User: The target is a Tox-URI2 domain-containing protein from Saprospirales: MHRNSNQNQEPHHLYEVWDNQEEEVFKYGISSEPIEEDGLSKRIKEQLRDMNLAVGWLRYIARILLTSIMGRLKAKELEDEHMDAFELEKGRLPRGNLKRNRKK

The starting design is a 93-residue minibinder: NPYSDSFVSGVVKEIDILERRFKVPPSESSKYKDKLKEAIDSAKSSKDLVELLEKVMNEFEKEFGEKYGISPEEYKVYKKQFQIYVKFIIEEE

A model of the two together, with the target as the first chain:
Amino acid sequence: MHRNSNQNQEPHHLYEVWDNQEEEVFKYGISSEPIEEDGLSKRIKEQLRDMNLAVGWLRYIARILLTSIMGRLKAKELEDEHMDAFELEKGRLPRGNLKRNRKK
Amino acid sequence: NPYSDSFVSGVVKEIDILERRFKVPPSESSKYKDKLKEAIDSAKSSKDLVELLEKVMNEFEKEFGEKYGISPEEYKVYKKQFQIYVKFIIEEE
Repeated sequence: MHRNSNQNQEPHHLYEVWDNQEEEVFKYGISSEPIEEDGLSKRIKEQLRDMNLAVGWLRYIARILLTSIMGRLKAKELEDEHMDAFELEKGRLPRGNLKRNRKK
Repeated sequence: NPYSDSFVSGVVKEIDILERRFKVPPSESSKYKDKLKEAIDSAKSSKDLVELLEKVMNEFEKEFGEKYGISPEEYKVYKKQFQIYVKFIIEEE
């Protein structure tokens, strides 16, 4: 089963990427990859690597917000809820979330 | 040392992050930028560099942790991700 498929029923986690420069959430994300002993999954670490190497400092850090979310569709729903809460507070989506998973 | 000025600059920014996150006054913490620079300048290998930088982060926690109420769990998040970031830089070298 493809991990990015809506049919993926594996446990997912929801995470945030925090922007140390702007002092706000940069993006929310989900992954079904195992959380490793360092407390992060491979997808989170690869994302942080790309982002922080591009800017040349530890601008972005991640925090896992929810675990054991059964299935990608539920995880996407919870991700949208976090983006909605951010939008209520800030008047926009997080800078790293280009769109919601659901249609308006 | 073989590390670029931009790497050194990026590493010392960790002190700015810690100051803002944990409300440590810059007047007390700015010396830790020099300690990070010294660690980079004195490292004898990539493994030595990782260990020396972690030592500086541990000294920061020891000096300011109780004084400014730094959560050990929150500090662990920053320390681990700083270490991961440093390892990524070393891999790019």

How does it sit on the target?

Expert: All structures and binding effects here are computed predictions, not experimental measurements. Binder helix 4 supplies most of the interface. Its Y78, F82, Y85 and I89 cover a hydrophobic patch formed by target L53, W57, L58 and I61, and its Q81 hydrogen-bonds to the backbone of target A62. Binder E74 pairs with target R63, and binder E91 and E92 with target R49. From helix 1, K13 and I17 rest on target W57, while R20 pairs with target E23.

User: What does the replacement Q81I do?

Expert: This mutant is predicted to bind far worse. The glutamine lies against target L40 and I61 while bonding to A62; with isoleucine, no reliable binding arrangement emerges. Its inability to form a side-chain hydrogen bond is a likely cause.

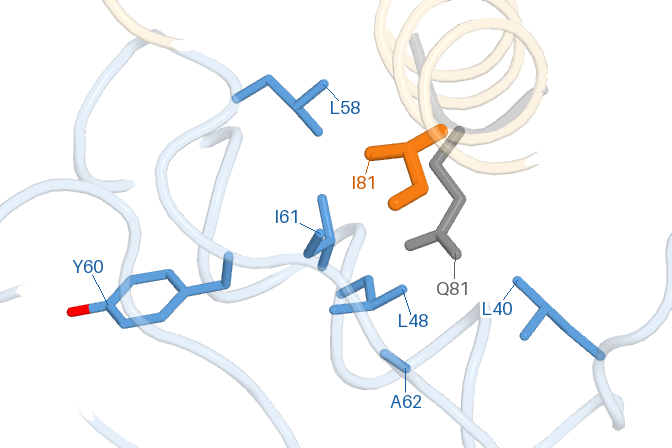
Q81I overlaid on the earlier pose, with the old side chain gray, the new one orange, and target residues including L40, I61 and A62 blue. In every panel, a dashed line is a polar contact in that particular model; a bond that most other predictions lack is treated as absent in the text.

User: What about I17V, in helix 1?

Expert: The modelled interaction gets much weaker. Isoleucine touches target N20 and W57, whereas the valine mutant cannot be placed with confidence. Valine is one carbon smaller, so reach may matter here.

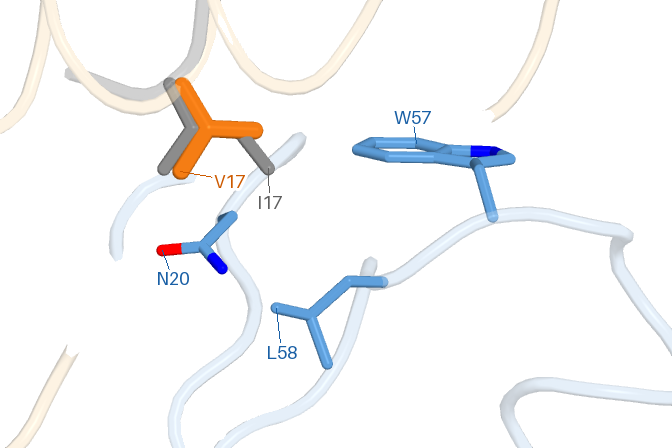
I17V overlaid on the earlier pose, near target N20, W57 and L58.

User: And Y85F, in helix 4?

Expert: It is predicted to strengthen binding greatly, and this mutant becomes the parent sequence. Removing the hydroxyl sacrifices hydrogen bonds to the backbone of target G56 and W57, but the ring stays against N52, W57 and L58 and now rests on G56. Binder I17 also reaches target L58. A purely nonpolar ring probably settles better into this patch.

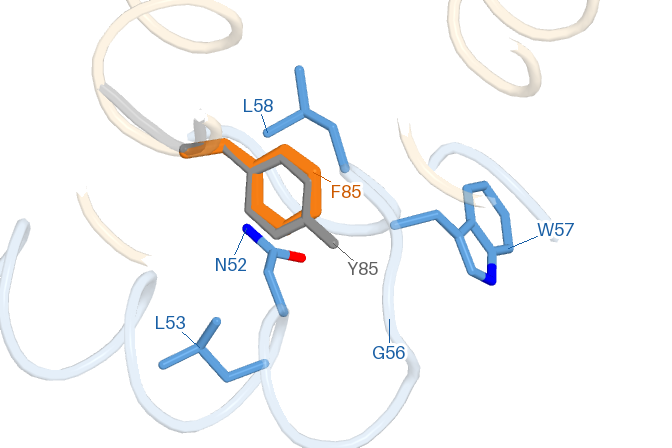
Y85F with target N52, G56, W57 and L58.

User: How does its neighbour I84R fare?

Expert: It is predicted to bind worse. Arginine turns a packing contact with target D38 into a salt bridge and reaches target K45, but binder F88 loses its contact with K45. The new charge pair may not repay that disturbed packing.

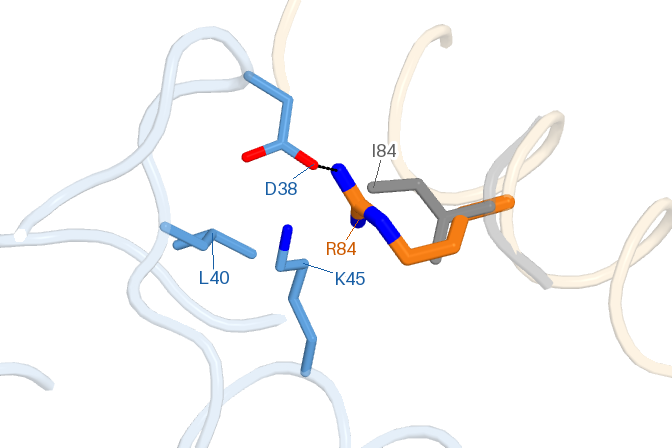
I84R with target D38, L40 and K45.

User: What happens with F82E, on the same helix?

Expert: Predicted binding gets far weaker. Phenylalanine only grazes target L58, yet the glutamate mutant has no dependable docked position. A charge beside the hydrophobic patch may be costly, or the ring may support the binder's own fold.

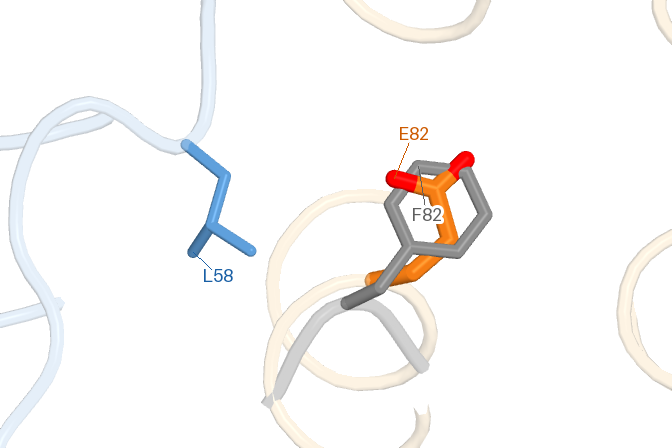
F82E overlaid on the earlier pose, beside target L58.

User: What does Q81I do with F85 in place?

Expert: It is again predicted to bind far worse. Glutamine's contacts with target L40, I61 and A62 give way to an uncertain placement, suggesting that F85 cannot compensate for the missing polar group.

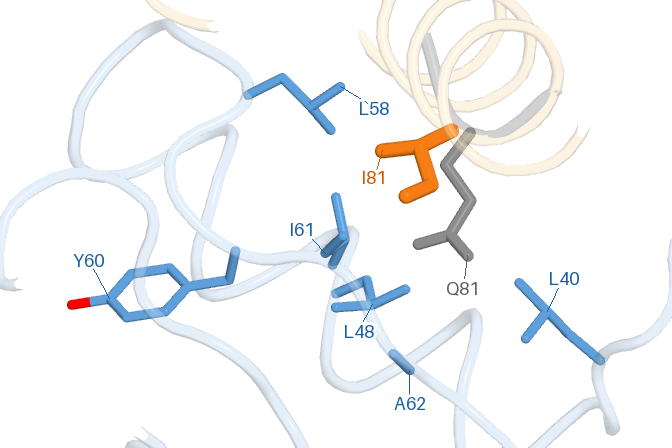
Q81I overlaid on the parent's pose, near target L40, I61 and A62.

User: And Q81N?

Expert: The modelled interaction gets stronger, so Q81N joins Y85F in the parent sequence. Asparagine keeps the contact with target I61 and the bond to A62, while exchanging L40 for L58. Binder V77 now meets target R63, binder I84 gains target L40 and K45, and binder R21 no longer lies near the like-charged R63. The shorter amide may let helix 4 sit more snugly.

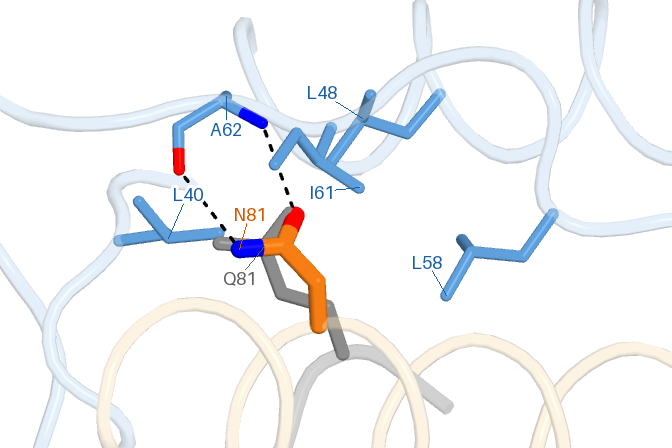
Q81N with target L40, L58, I61 and A62.

User: Back in helix 1, what does I17M do?

Expert: This replacement is predicted to weaken binding sharply. Methionine retains target N20 and L58 but loses W57, although binder F88 gains target L53. Isoleucine's branched shape seems to suit this spot better than a flexible chain.

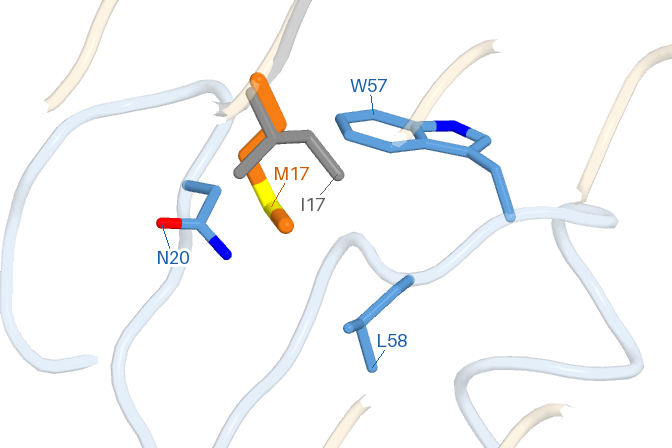
I17M with target N20, W57 and L58.

User: How about V77I, in helix 4?

Expert: Predicted binding is about the same, so valine stays. Either side chain leans on target R63, and binder I17 loses its contact with target N20 at no evident cost.

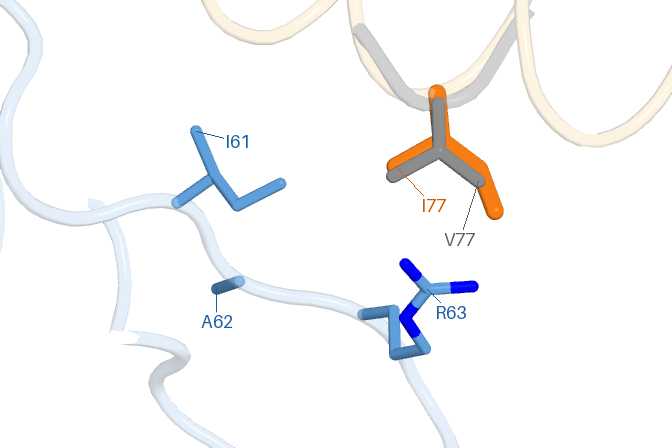
V77I with target I61, A62 and R63.

User: And E74K, a helical turn away?

Expert: The mutant is predicted to bind much worse. Glutamate forms a salt bridge with target R63, while lysine finds no lasting partner. Binder F88 gains target L53, but placing a positive charge near the arginine plausibly outweighs that.

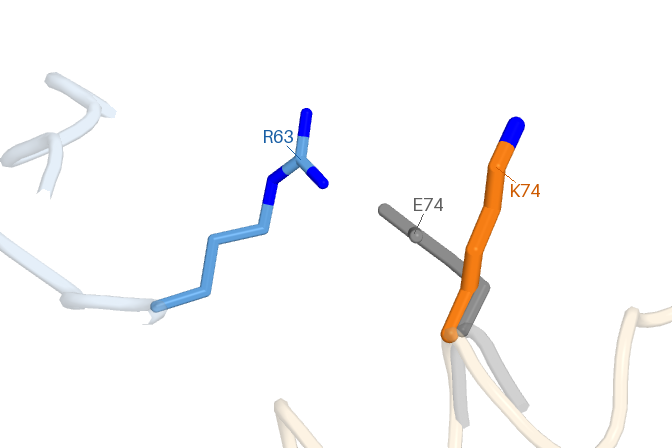
E74K beside target R63.

User: What does K80N do, also in helix 4?

Expert: The modelled interaction is essentially unchanged, and lysine stays. It rests against target D38, which asparagine only brushes, so this contact appears to contribute little.

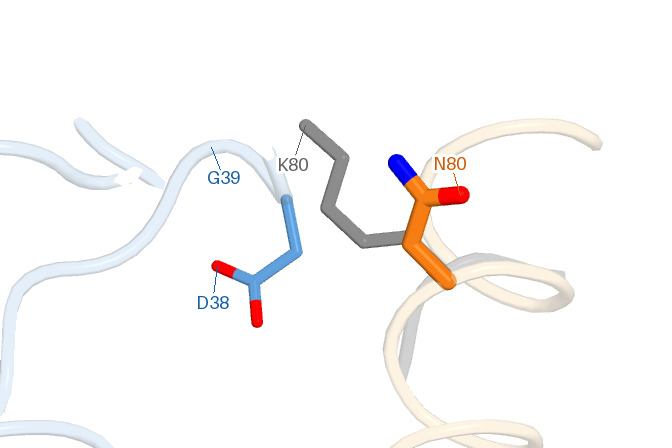
K80N with target D38 and G39.

User: What about E14V, in helix 1?

Expert: It is predicted to bind better, making the parent sequence E14V/Q81N/Y85F. Both side chains merely skim target L58. Binder F88 gains target L53, while binder N81 loses L58, and hydrogen bonds disappear between binder R20 and target Q21 and between binder Y78 and target N20. These contacts do not clearly explain the gain, though removing a charge beside a leucine may help.

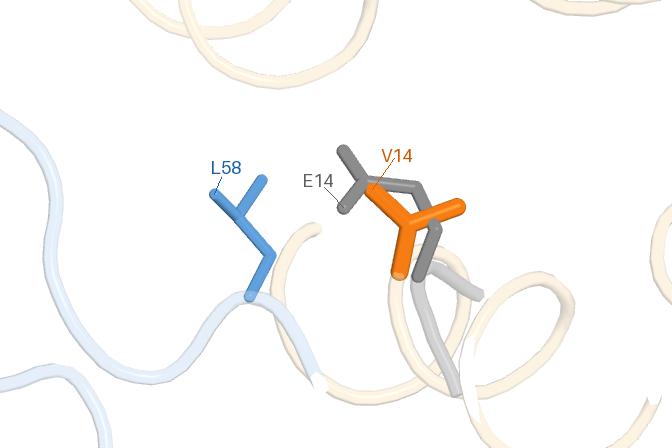
E14V beside target L58.

User: And R20K, further along that helix?

Expert: Predicted binding holds about level, so arginine remains. Its salt bridge with target E23 dwindles to a glancing touch with lysine, while binder K80 picks up target D38. That bridge seems dispensable.

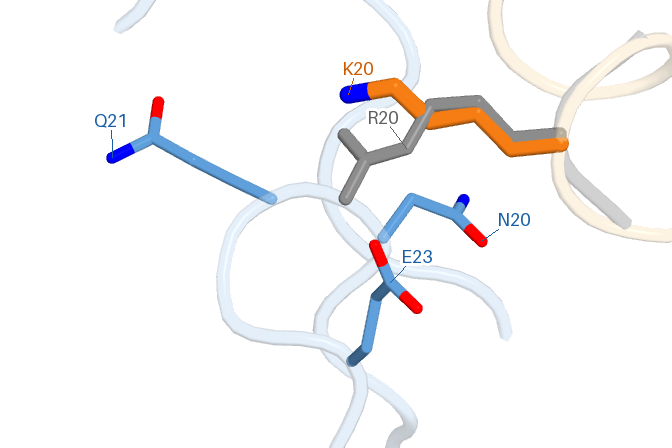
R20K with target N20, Q21 and E23.

User: How does I17H fare?

Expert: The modelled interaction gets far weaker. Histidine keeps target N20 and W57 but loses L58. Binder Y78 gains packing and a hydrogen bond with target N20, while binder R20 stops packing against target E23. A flat, polar ring is probably a poor substitute for isoleucine's hydrophobic shape.

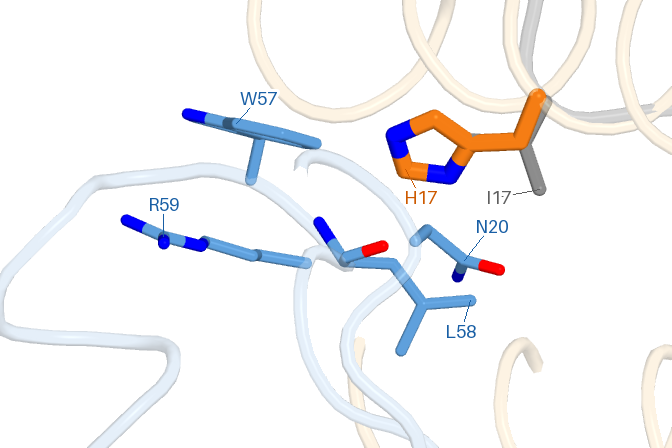
I17H with target N20, W57 and L58.

User: What does N81D do in helix 4?

Expert: It is predicted to weaken binding. Aspartate preserves the contact with target I61 and the backbone bond to A62; binder R20 also gains a bond to target Q21, and binder K80 meets target D38. The contacts do not explain the decline, but partly burying a negative charge might.

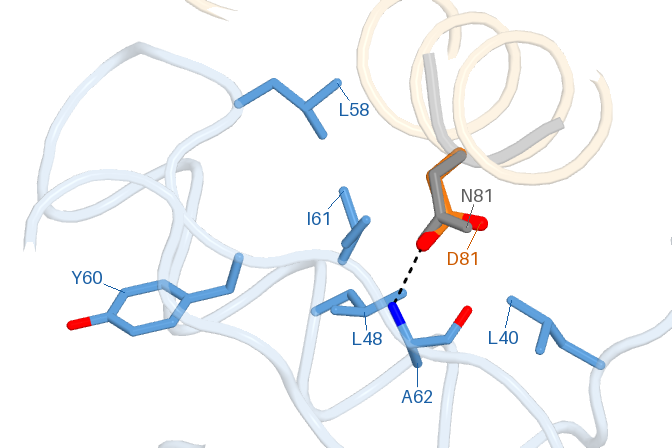
N81D with target L40, L58, I61 and A62.

User: And E74S?

Expert: The mutant is predicted to bind about as well as the parent sequence, which is kept. Serine loses the salt bridge to target R63 and makes no persistent contact. This suggests that E74K suffers from its positive charge more than from the missing bridge.

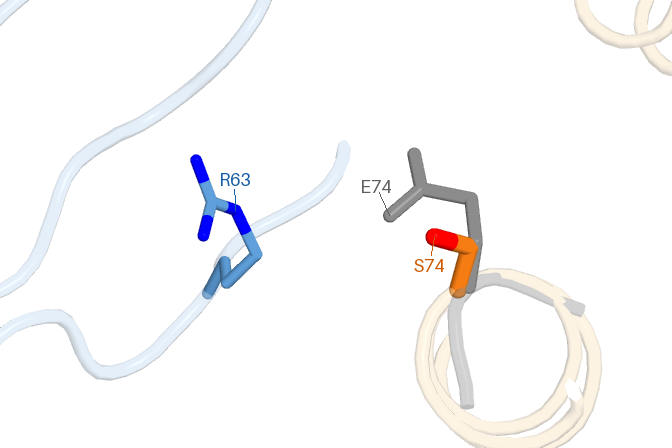
E74S beside target R63.

User: Which design comes out best overall?

Expert: E14V/Q81N/Y85F is predicted to bind far better than the start, with a confidently modelled interface. Its sequence is: NPYSDSFVSGVVKVIDILERRFKVPPSESSKYKDKLKEAIDSAKSSKDLVELLEKVMNEFEKEFGEKYGISPEEYKVYKKNFQIFVKFIIEEE

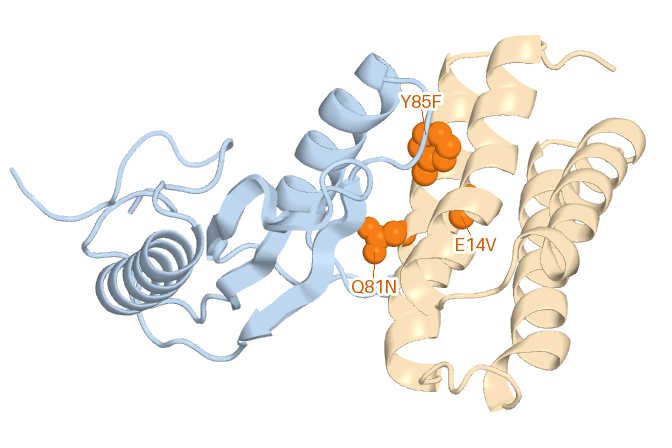
The final complex, with the target pale blue, the binder pale orange, and the E14V, Q81N and Y85F side chains as orange spheres.

User: What does this target want from a binder?

Expert: The predictions favor closely fitted nonpolar side chains around target W57 and L58: phenylalanine at binder positions 82 and 85, isoleucine at 17, and valine over glutamate at 14. At binder position 81, they favor a neutral amide that bonds to the backbone of target A62, preferably asparagine. Binder Y78, I84, F88 and I89 extend the packing, and E91 and E92 pair with target R49, though of these only I84 is varied.

The salt bridges from binder positions 20 and 74 appear optional. The predictions argue against a positive charge at binder 74 or 84, a negative one at 81 or 82, isoleucine at 81, and even modest reshaping of I17.